The target is the YjcQ protein, and the binder is an antibody Fv directed at a largely helical patch of its surface. Every structure and outcome reported here is a computed prediction, not a measurement.

Target sequence: MAQNDYFVIVYQVLKYLYECLKKGEKPEACYLTASAYNIPENYWQYIILSLITEEYVKGIAVNHTKDGVLLGDLPDAIITPKGISYLFENSLIEKAKRTLKDVKEMVPFV

Starting design: VH: QVQLQESGPGLVKPSQTLSLTCSFSGFSVSSSSFGVGWIRQPSGKGLEWLAHIWAGGSTSYNPSLKSRLTISKDTSKNQVSLKITSVTAADTAVYFCARSGGLLTIFTSWGQGTLVTVSS VL: DIQMTQSTSSLSASVGDRVTITCRASQSINLELNWYQQKPGKAVKLLIYWADLLESGVPSRFSGSGSGTDYTLTISSLQQEDFATYFCQQSLDFSVTFGQGTKLEIK

Computed backbone of the complex, before any changes:
Amino acid sequence: MAQNDYFVIVYQVLKYLYECLKKGEKPEACYLTASAYNIPENYWQYIILSLITEEYVKGIAVNHTKDGVLLGDLPDAIITPKGISYLFENSLIEKAKRTLKDVKEMVPFV
Amino acid sequence: QVQLQESGPGLVKPSQTLSLTCSFSGFSVSSSSFGVGWIRQPSGKGLEWLAHIWAGGSTSYNPSLKSRLTISKDTSKNQVSLKITSVTAADTAVYFCARSGGLLTIFTSWGQGTLVTVSS
Amino acid sequence: DIQMTQSTSSLSASVGDRVTITCRASQSINLELNWYQQKPGKAVKLLIYWADLLESGVPSRFSGSGSGTDYTLTISSLQQEDFATYFCQQSLDFSVTFGQGTKLEIK
């Protein structure tokens, strides 16, 4: 039962990383997994790579191999000032809200 | 239908440890997509959040009470527990457990609450 | 901590009235404002999340609005079953906080 979409997941991940930054605590790996969002691993990797490429998140090693992309230790992730600005844009939360309205069978809020 | 049910001792003496249990039906605490929070309400007062635990085991606590609180889960029993050490009369309240979704602390389903009285 | 203030502790109204309950945060909470209804002897019920999203099964006479630090819950035509205590709650911070509650009573 998938209830999260790209913008909902991005909002949650960036918000979590910002909370960790404010508290001076490392993110916990259990929040940075495909299973935490009930999505396929390839989709999760796409999302993380997107956040790194857009410079919303730093600190994760990215290794391009002949078999695909290998990501470093996700608990090393740090939200950037650009990521913080993006997190608090009304457009991000409104995109996430639109997704939640469109998925009537999703679990977290409906 | 999601249902939560609190269980507690009713009466606890000062300085003892208060232990509370939240039991679930209609969903699994082992699900990776939900969390459980504890909220209390002293008589005639507002709601005070105490602690939260996610499916992966990560926890957060009310900073003013953090040193006295422990939240944990038992996936084999489909239960979440809260312990409060060194209780005083100020800990007398109705205690609620509530379900949240994902990494969001929005409480979509609540138990009926259980009264705990701290008295000598 | 982000403090949530409901300046009105109780409010009297009649069936059919339009009722507005307000909530203020000590800092901007980026629309992460949720509303709950509490009746004696009943489980607390989520009404509105993220300022204006209506929870499944909640009557359409309930609506939410606001931004930044100032938020409102509106009941467009008050019904007998709506007499209850209403709490706001911010979910921006993982250290969750609630307003003090607004008790809605029969006039």

Numbering runs sequentially along each chain, and binder residues are labelled heavy or light. On the target, the site combines aromatic residues such as Y11, Y16, Y31, Y37 and F88 with aliphatic I93 and L100, polar Q12, and charged K15, E19 and K97.

Round 1 tries light N30Y, and the variant is predicted to engage the target far less tightly than the starting design. The CDR-L1 asparagine hydrogen-bonds to target Y11 and rests against F88. A bulkier tyrosine may forfeit that bond, but the variant cannot be placed reliably. The substitution is dropped.

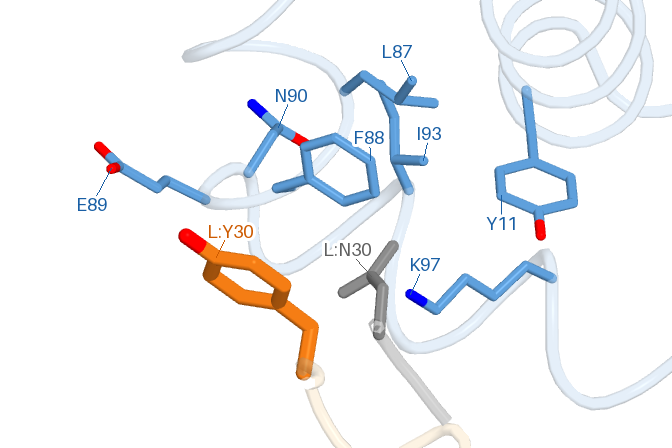
Light N30Y near target Y11 and F88, with the old side chain gray, the new one orange and target residues blue. These views use one predicted model apiece and draw its polar contacts as dashes; the text counts only contacts that most of the models share.

In round 2, heavy L104E severely impairs modelled binding and is discarded. This CDR-H3 leucine lies against target Q12. No dependable structure emerges for glutamate, though partly burying a charge could be costly.

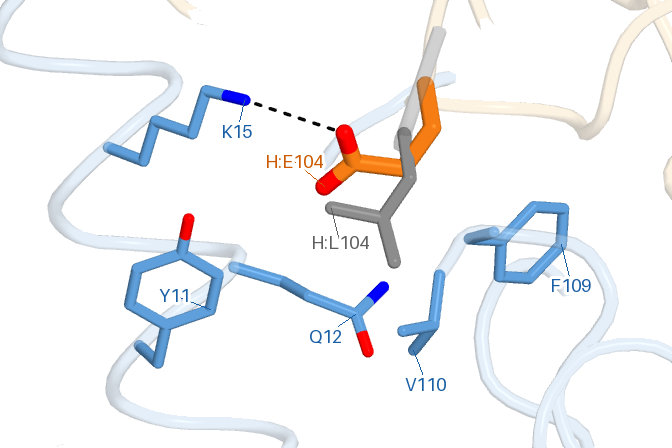
Heavy L104E near target Y11, Q12 and K15.

Round 3 tests light D93Y, whose predicted binding is judged far worse. The CDR-L3 aspartate sits near target E19, so removing a like charge might seem helpful. The contacts do not explain the loss, and aspartate stays.

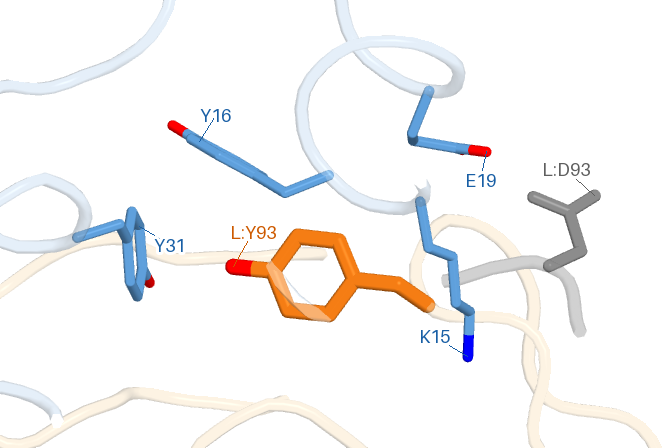
Light D93Y, laid onto the earlier pose, near target K15 and E19.

With light D52S in round 4, the computed hold is far weaker. The CDR-L2 aspartate forms a salt bridge with target K97. The variant's pose is uncertain, but neutral serine cannot replace that pairing, a likely reason for the loss. Aspartate is retained.

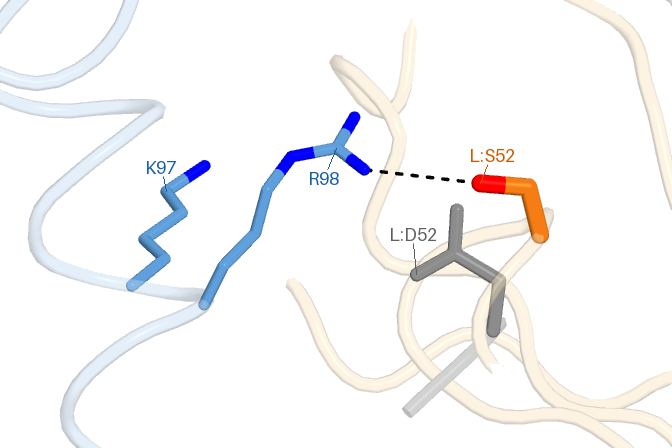
Light D52S near target K97 and R98.

Round 5 pairs heavy T108V with light L53T, and this binder is expected to engage far less tightly. The heavy threonine has no stable target contact, while the light leucine leans on target K97. Shortening the leucine may matter, but neither substitution is isolated, and both are dropped.

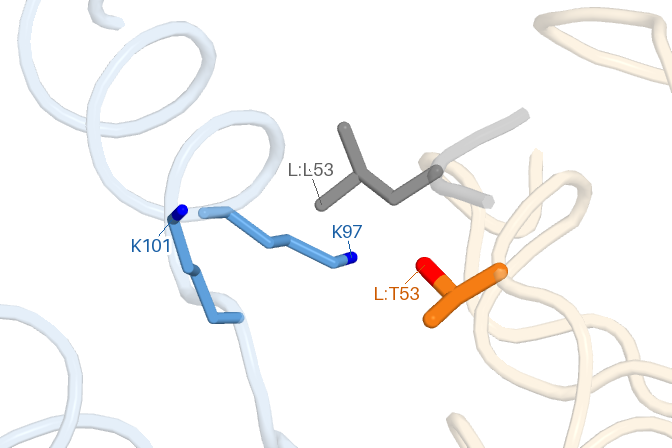
Light L53T near target K97 and K101.

In round 6, heavy L103F leaves predicted binding about the same. This CDR-H3 position keeps its backbone hydrogen bond to target Q12 and its contact with Y37, while trading Y16 for Y31 and A36. The exchange appears even, so leucine stays.

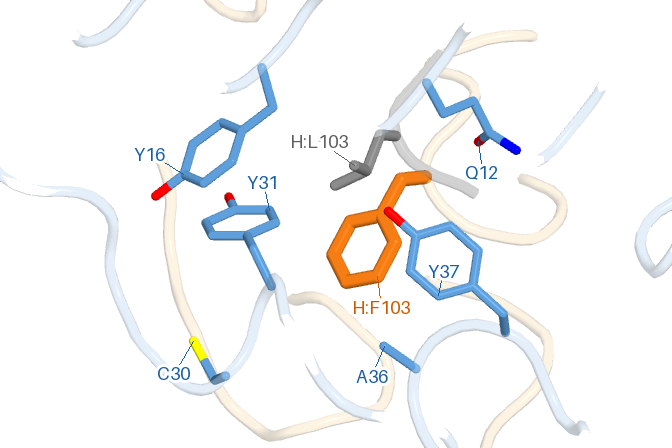
Heavy L103F among target Q12, Y16, Y31, A36 and Y37.

Round 7 tests heavy L103Y, whose modelled binding is judged far worse. Leucine's contacts give way to no trustworthy pose. Since phenylalanine is tolerated, tyrosine's added hydroxyl may lack room. The starting design remains the best design so far.

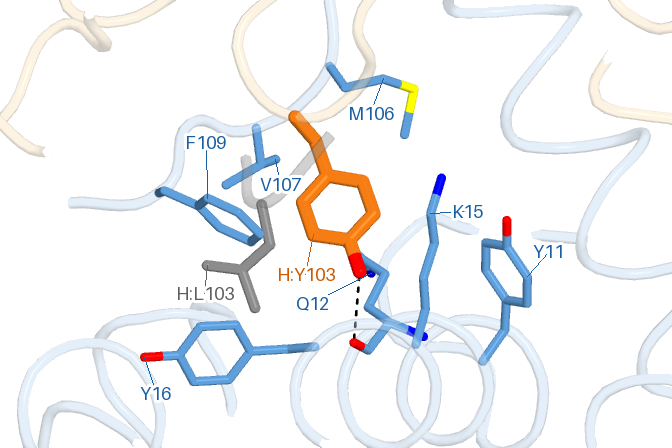
Heavy L103Y near target Q12, K15 and Y16.

With heavy G101F in round 8, the predicted hold is stronger. The CDR-H3 glycine has no lasting contact, and phenylalanine only grazes target Q12, but the binder shifts on the target. The gain may reflect that repositioning or a less flexible loop. This becomes the best design so far.

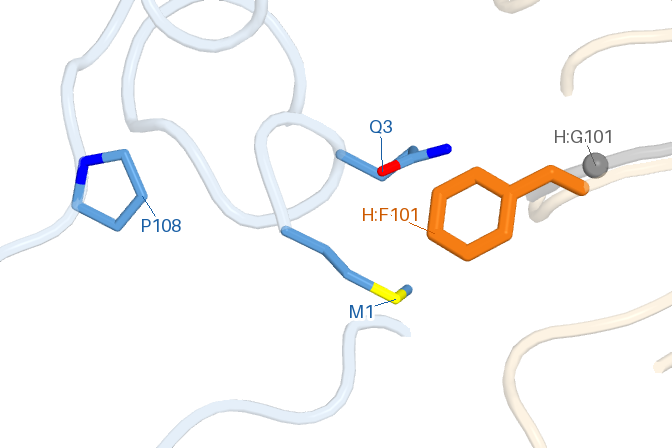
Heavy G101F with target M1, Q3 and P108.

Round 9 brings light L53G, and the binder is modelled to engage less tightly. Glycine gives up leucine's contact with target K97. As the pose shifts, heavy F101 gains target L100 and heavy S32 loses target S35. The leucine's nonpolar bulk seems useful, and it is kept.

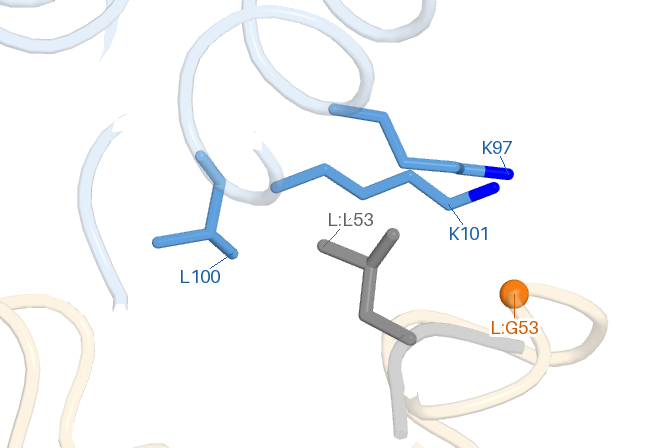
Light L53G near target K97, L100 and K101.

In round 10, heavy S58R makes little difference to predicted binding. The CDR-H2 serine hydrogen-bonds to target E28 and touches Y31. Arginine keeps the Y31 contact and forms a salt bridge with E28, a benefit perhaps offset by restraining its long side chain. It is not adopted.

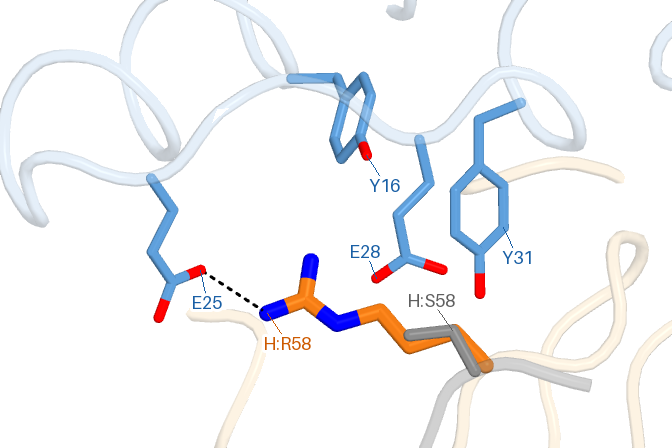
Heavy S58R near target E28 and Y31.

Round 11 combines heavy S58G with light V96P, and computed binding is judged better. Glycine loses the hydrogen bond to target E28 and merely brushes C30 and Y31. Light position 96, in CDR-L3, has no steady contact before or after. Elsewhere, heavy W54 settles against target A36 and Y37, light D93 no longer crowds the charge of target E19, and heavy S32 loses target S35. Glycine may make room for the tryptophan, or proline may brace its loop. The credit cannot be divided, and both carry forward.

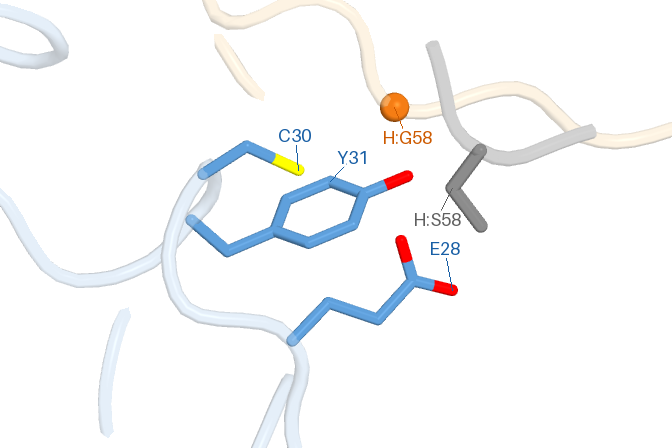
Heavy S58G near target E28, C30 and Y31.

With light W50R and light D93Y in round 12, the expected hold is far weaker. The CDR-L2 tryptophan nestles among target Y11, I93, A96, K97 and L100, whereas the aspartate now only skims target E19. Arginine probably suits that largely nonpolar, lysine-edged patch poorly, but light D93Y was also damaging alone. Neither is kept.

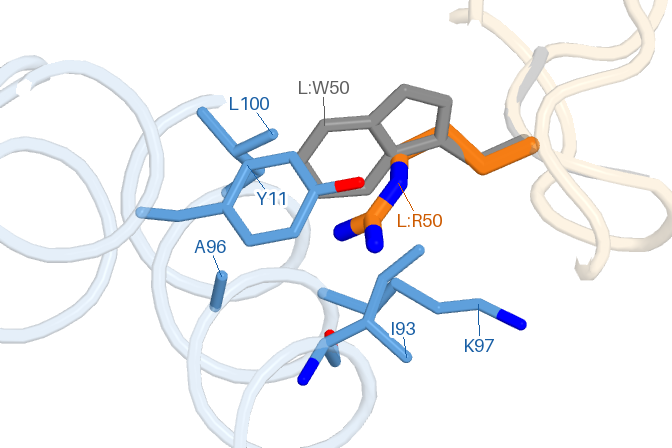
Light W50R, laid onto the earlier pose, among target Y11, I93, K97 and L100.

Round 13 joins heavy F34H with heavy L104W, and the binder is predicted to engage less tightly. Heavy position 34, in CDR-H1, makes no consistent contact either way. Tryptophan keeps leucine's contact with target Q12, adds a hydrogen bond to it, and reaches V8, L100 and F109. However, heavy W54 loses target A36 and Y37, suggesting that local gains can cost more elsewhere. The pair is dropped.

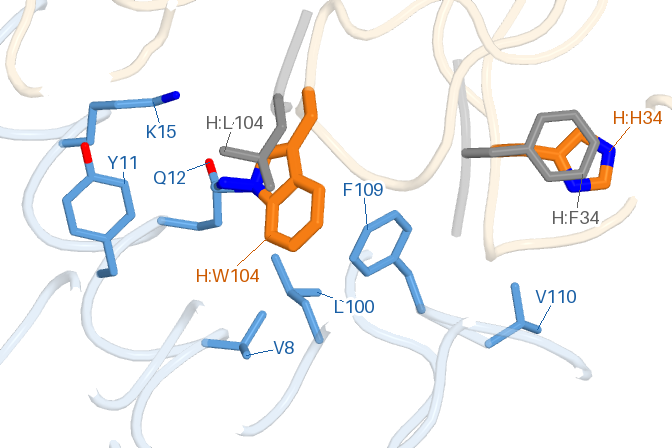
Heavy L104W and heavy F34H with target V8, Q12, L100 and F109.

In round 14, light W50Y plus light F94W sharply impairs modelled binding. Tyrosine offers less surface than tryptophan, while the CDR-L3 phenylalanine, which lies against target Y16 and E19, gives way to a larger ring. Either could spoil the fit, though no reliable pose shows how. Both are discarded.

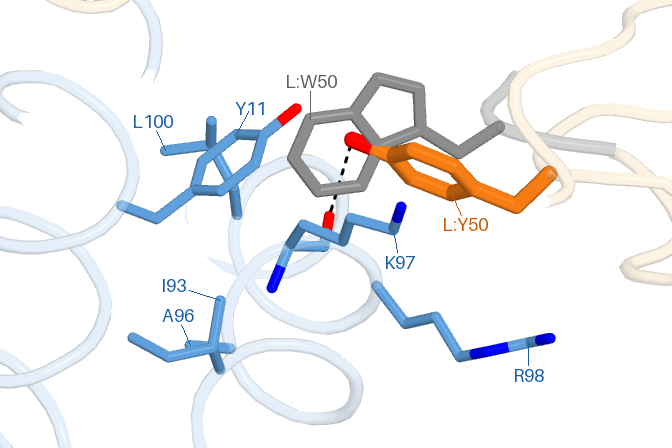
Light W50Y among target Y11, I93, K97 and L100.

Round 15 tests heavy L103H, whose predicted binding is judged roughly equivalent. Like leucine in the current pose, histidine touches target Q12 and Y31, and it hydrogen-bonds to the Q12 backbone. Similar contacts plausibly explain the tie, and leucine remains.

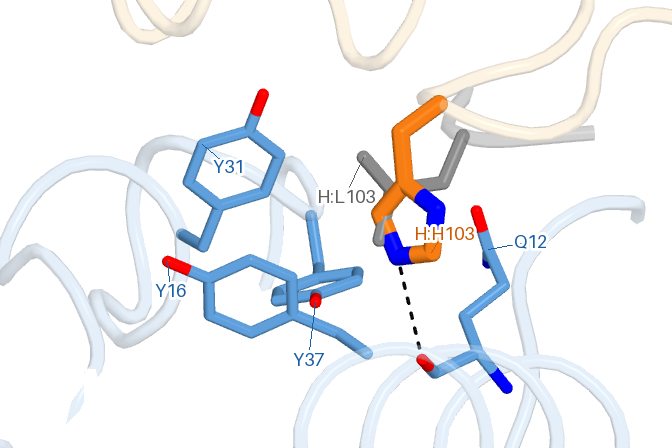
Heavy L103H near target Q12 and Y31.

With heavy G58S and heavy L103F in round 16, the computed hold is weaker. The restored serine presses on target Y31, phenylalanine meets Y31 and Y37, and heavy W54 loses target Y37. Phenylalanine was neutral earlier, which casts suspicion on serine, but the two may crowd this region together. Neither carries forward.

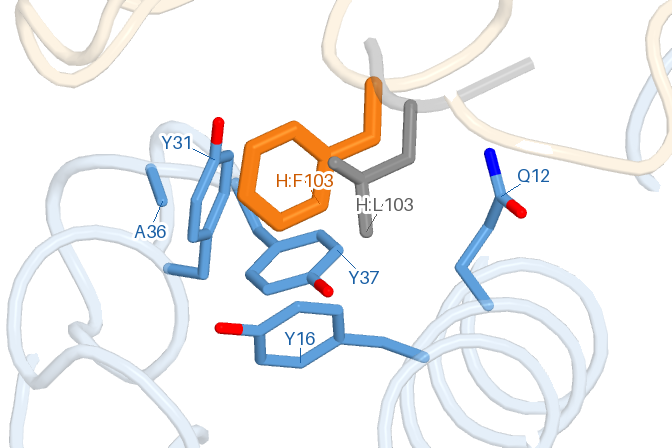
Heavy L103F near target Q12, Y31 and Y37.

Round 17 introduces light W50D, and the binder is expected to engage far less tightly. Tryptophan supplies broad packing and a backbone hydrogen bond to target K97. The variant has no credible pose, and a small, charged aspartate presumably cannot cover the same nonpolar surface. Tryptophan stays.

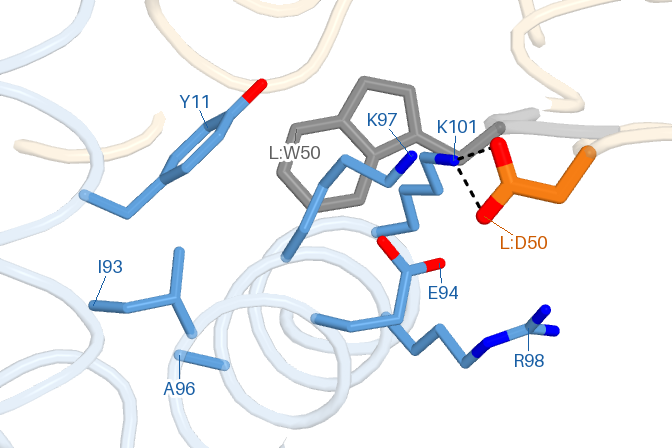
Light W50D near target Y11, I93, A96 and K97.

In round 18, light N30Y, swapped into the best design so far, boosts predicted binding and is kept. By now the asparagine touches target F88 without its original hydrogen bond to Y11. Tyrosine also meets F88, so it may offer better aromatic packing with no bond left to sacrifice, unlike in round 1.

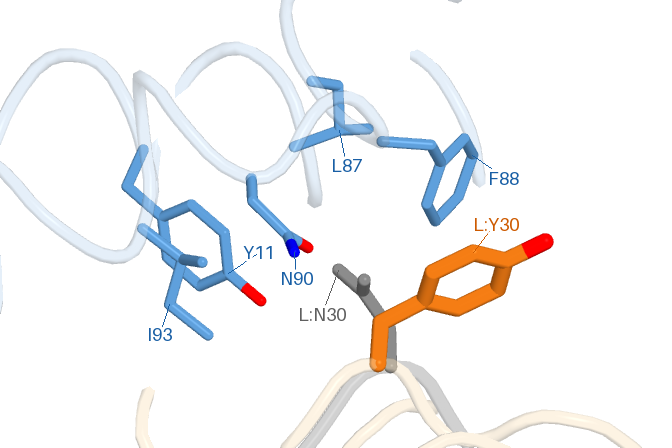
Light N30Y near target Y11, F88 and I93.

The best design overall carries heavy S58G and G101F with light N30Y and V96P. Its interface is confidently modelled, and it is predicted to bind far better than the start.

Final design: VH: QVQLQESGPGLVKPSQTLSLTCSFSGFSVSSSSFGVGWIRQPSGKGLEWLAHIWAGGGTSYNPSLKSRLTISKDTSKNQVSLKITSVTAADTAVYFCARSFGLLTIFTSWGQGTLVTVSS VL: DIQMTQSTSSLSASVGDRVTITCRASQSIYLELNWYQQKPGKAVKLLIYWADLLESGVPSRFSGSGSGTDYTLTISSLQQEDFATYFCQQSLDFSPTFGQGTKLEIK

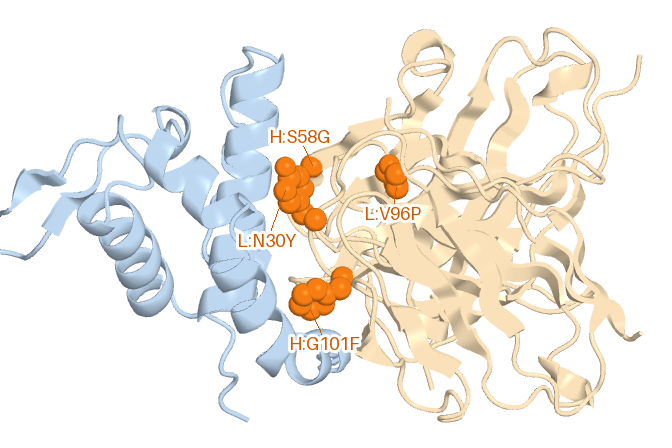
The final complex, with the target pale blue, the binder pale orange and side chains that differ from the start as orange spheres.

The predictions favor a broad nonpolar interface edged with complementary charges. On the light chain, that means tryptophan at 50 against target Y11, I93, A96, K97 and L100, leucine at 53 beside it, and phenylalanine at 94 against target K15, Y16 and E19. Acidic light E32, D52 and E55 pair with target K15, K97 and K104, respectively. Light Y30 suits target F88, but only in the later background, so a rejected substitution can deserve a second look.

On the heavy chain, the predictions favor phenylalanine at 101, which ends up against target V8 and L100, and tryptophan at 54 against target Y31, A36 and Y37, accompanied by the pairing of heavy G58 and light P96. Leucines at heavy 103 and 104 suit target Q12, with phenylalanine or histidine tolerated as single substitutions at 103. They disfavor replacing light W50, removing the charge of light D52, shrinking light L53, placing glutamate at heavy 104, and putting tyrosine at heavy 103 or light 93.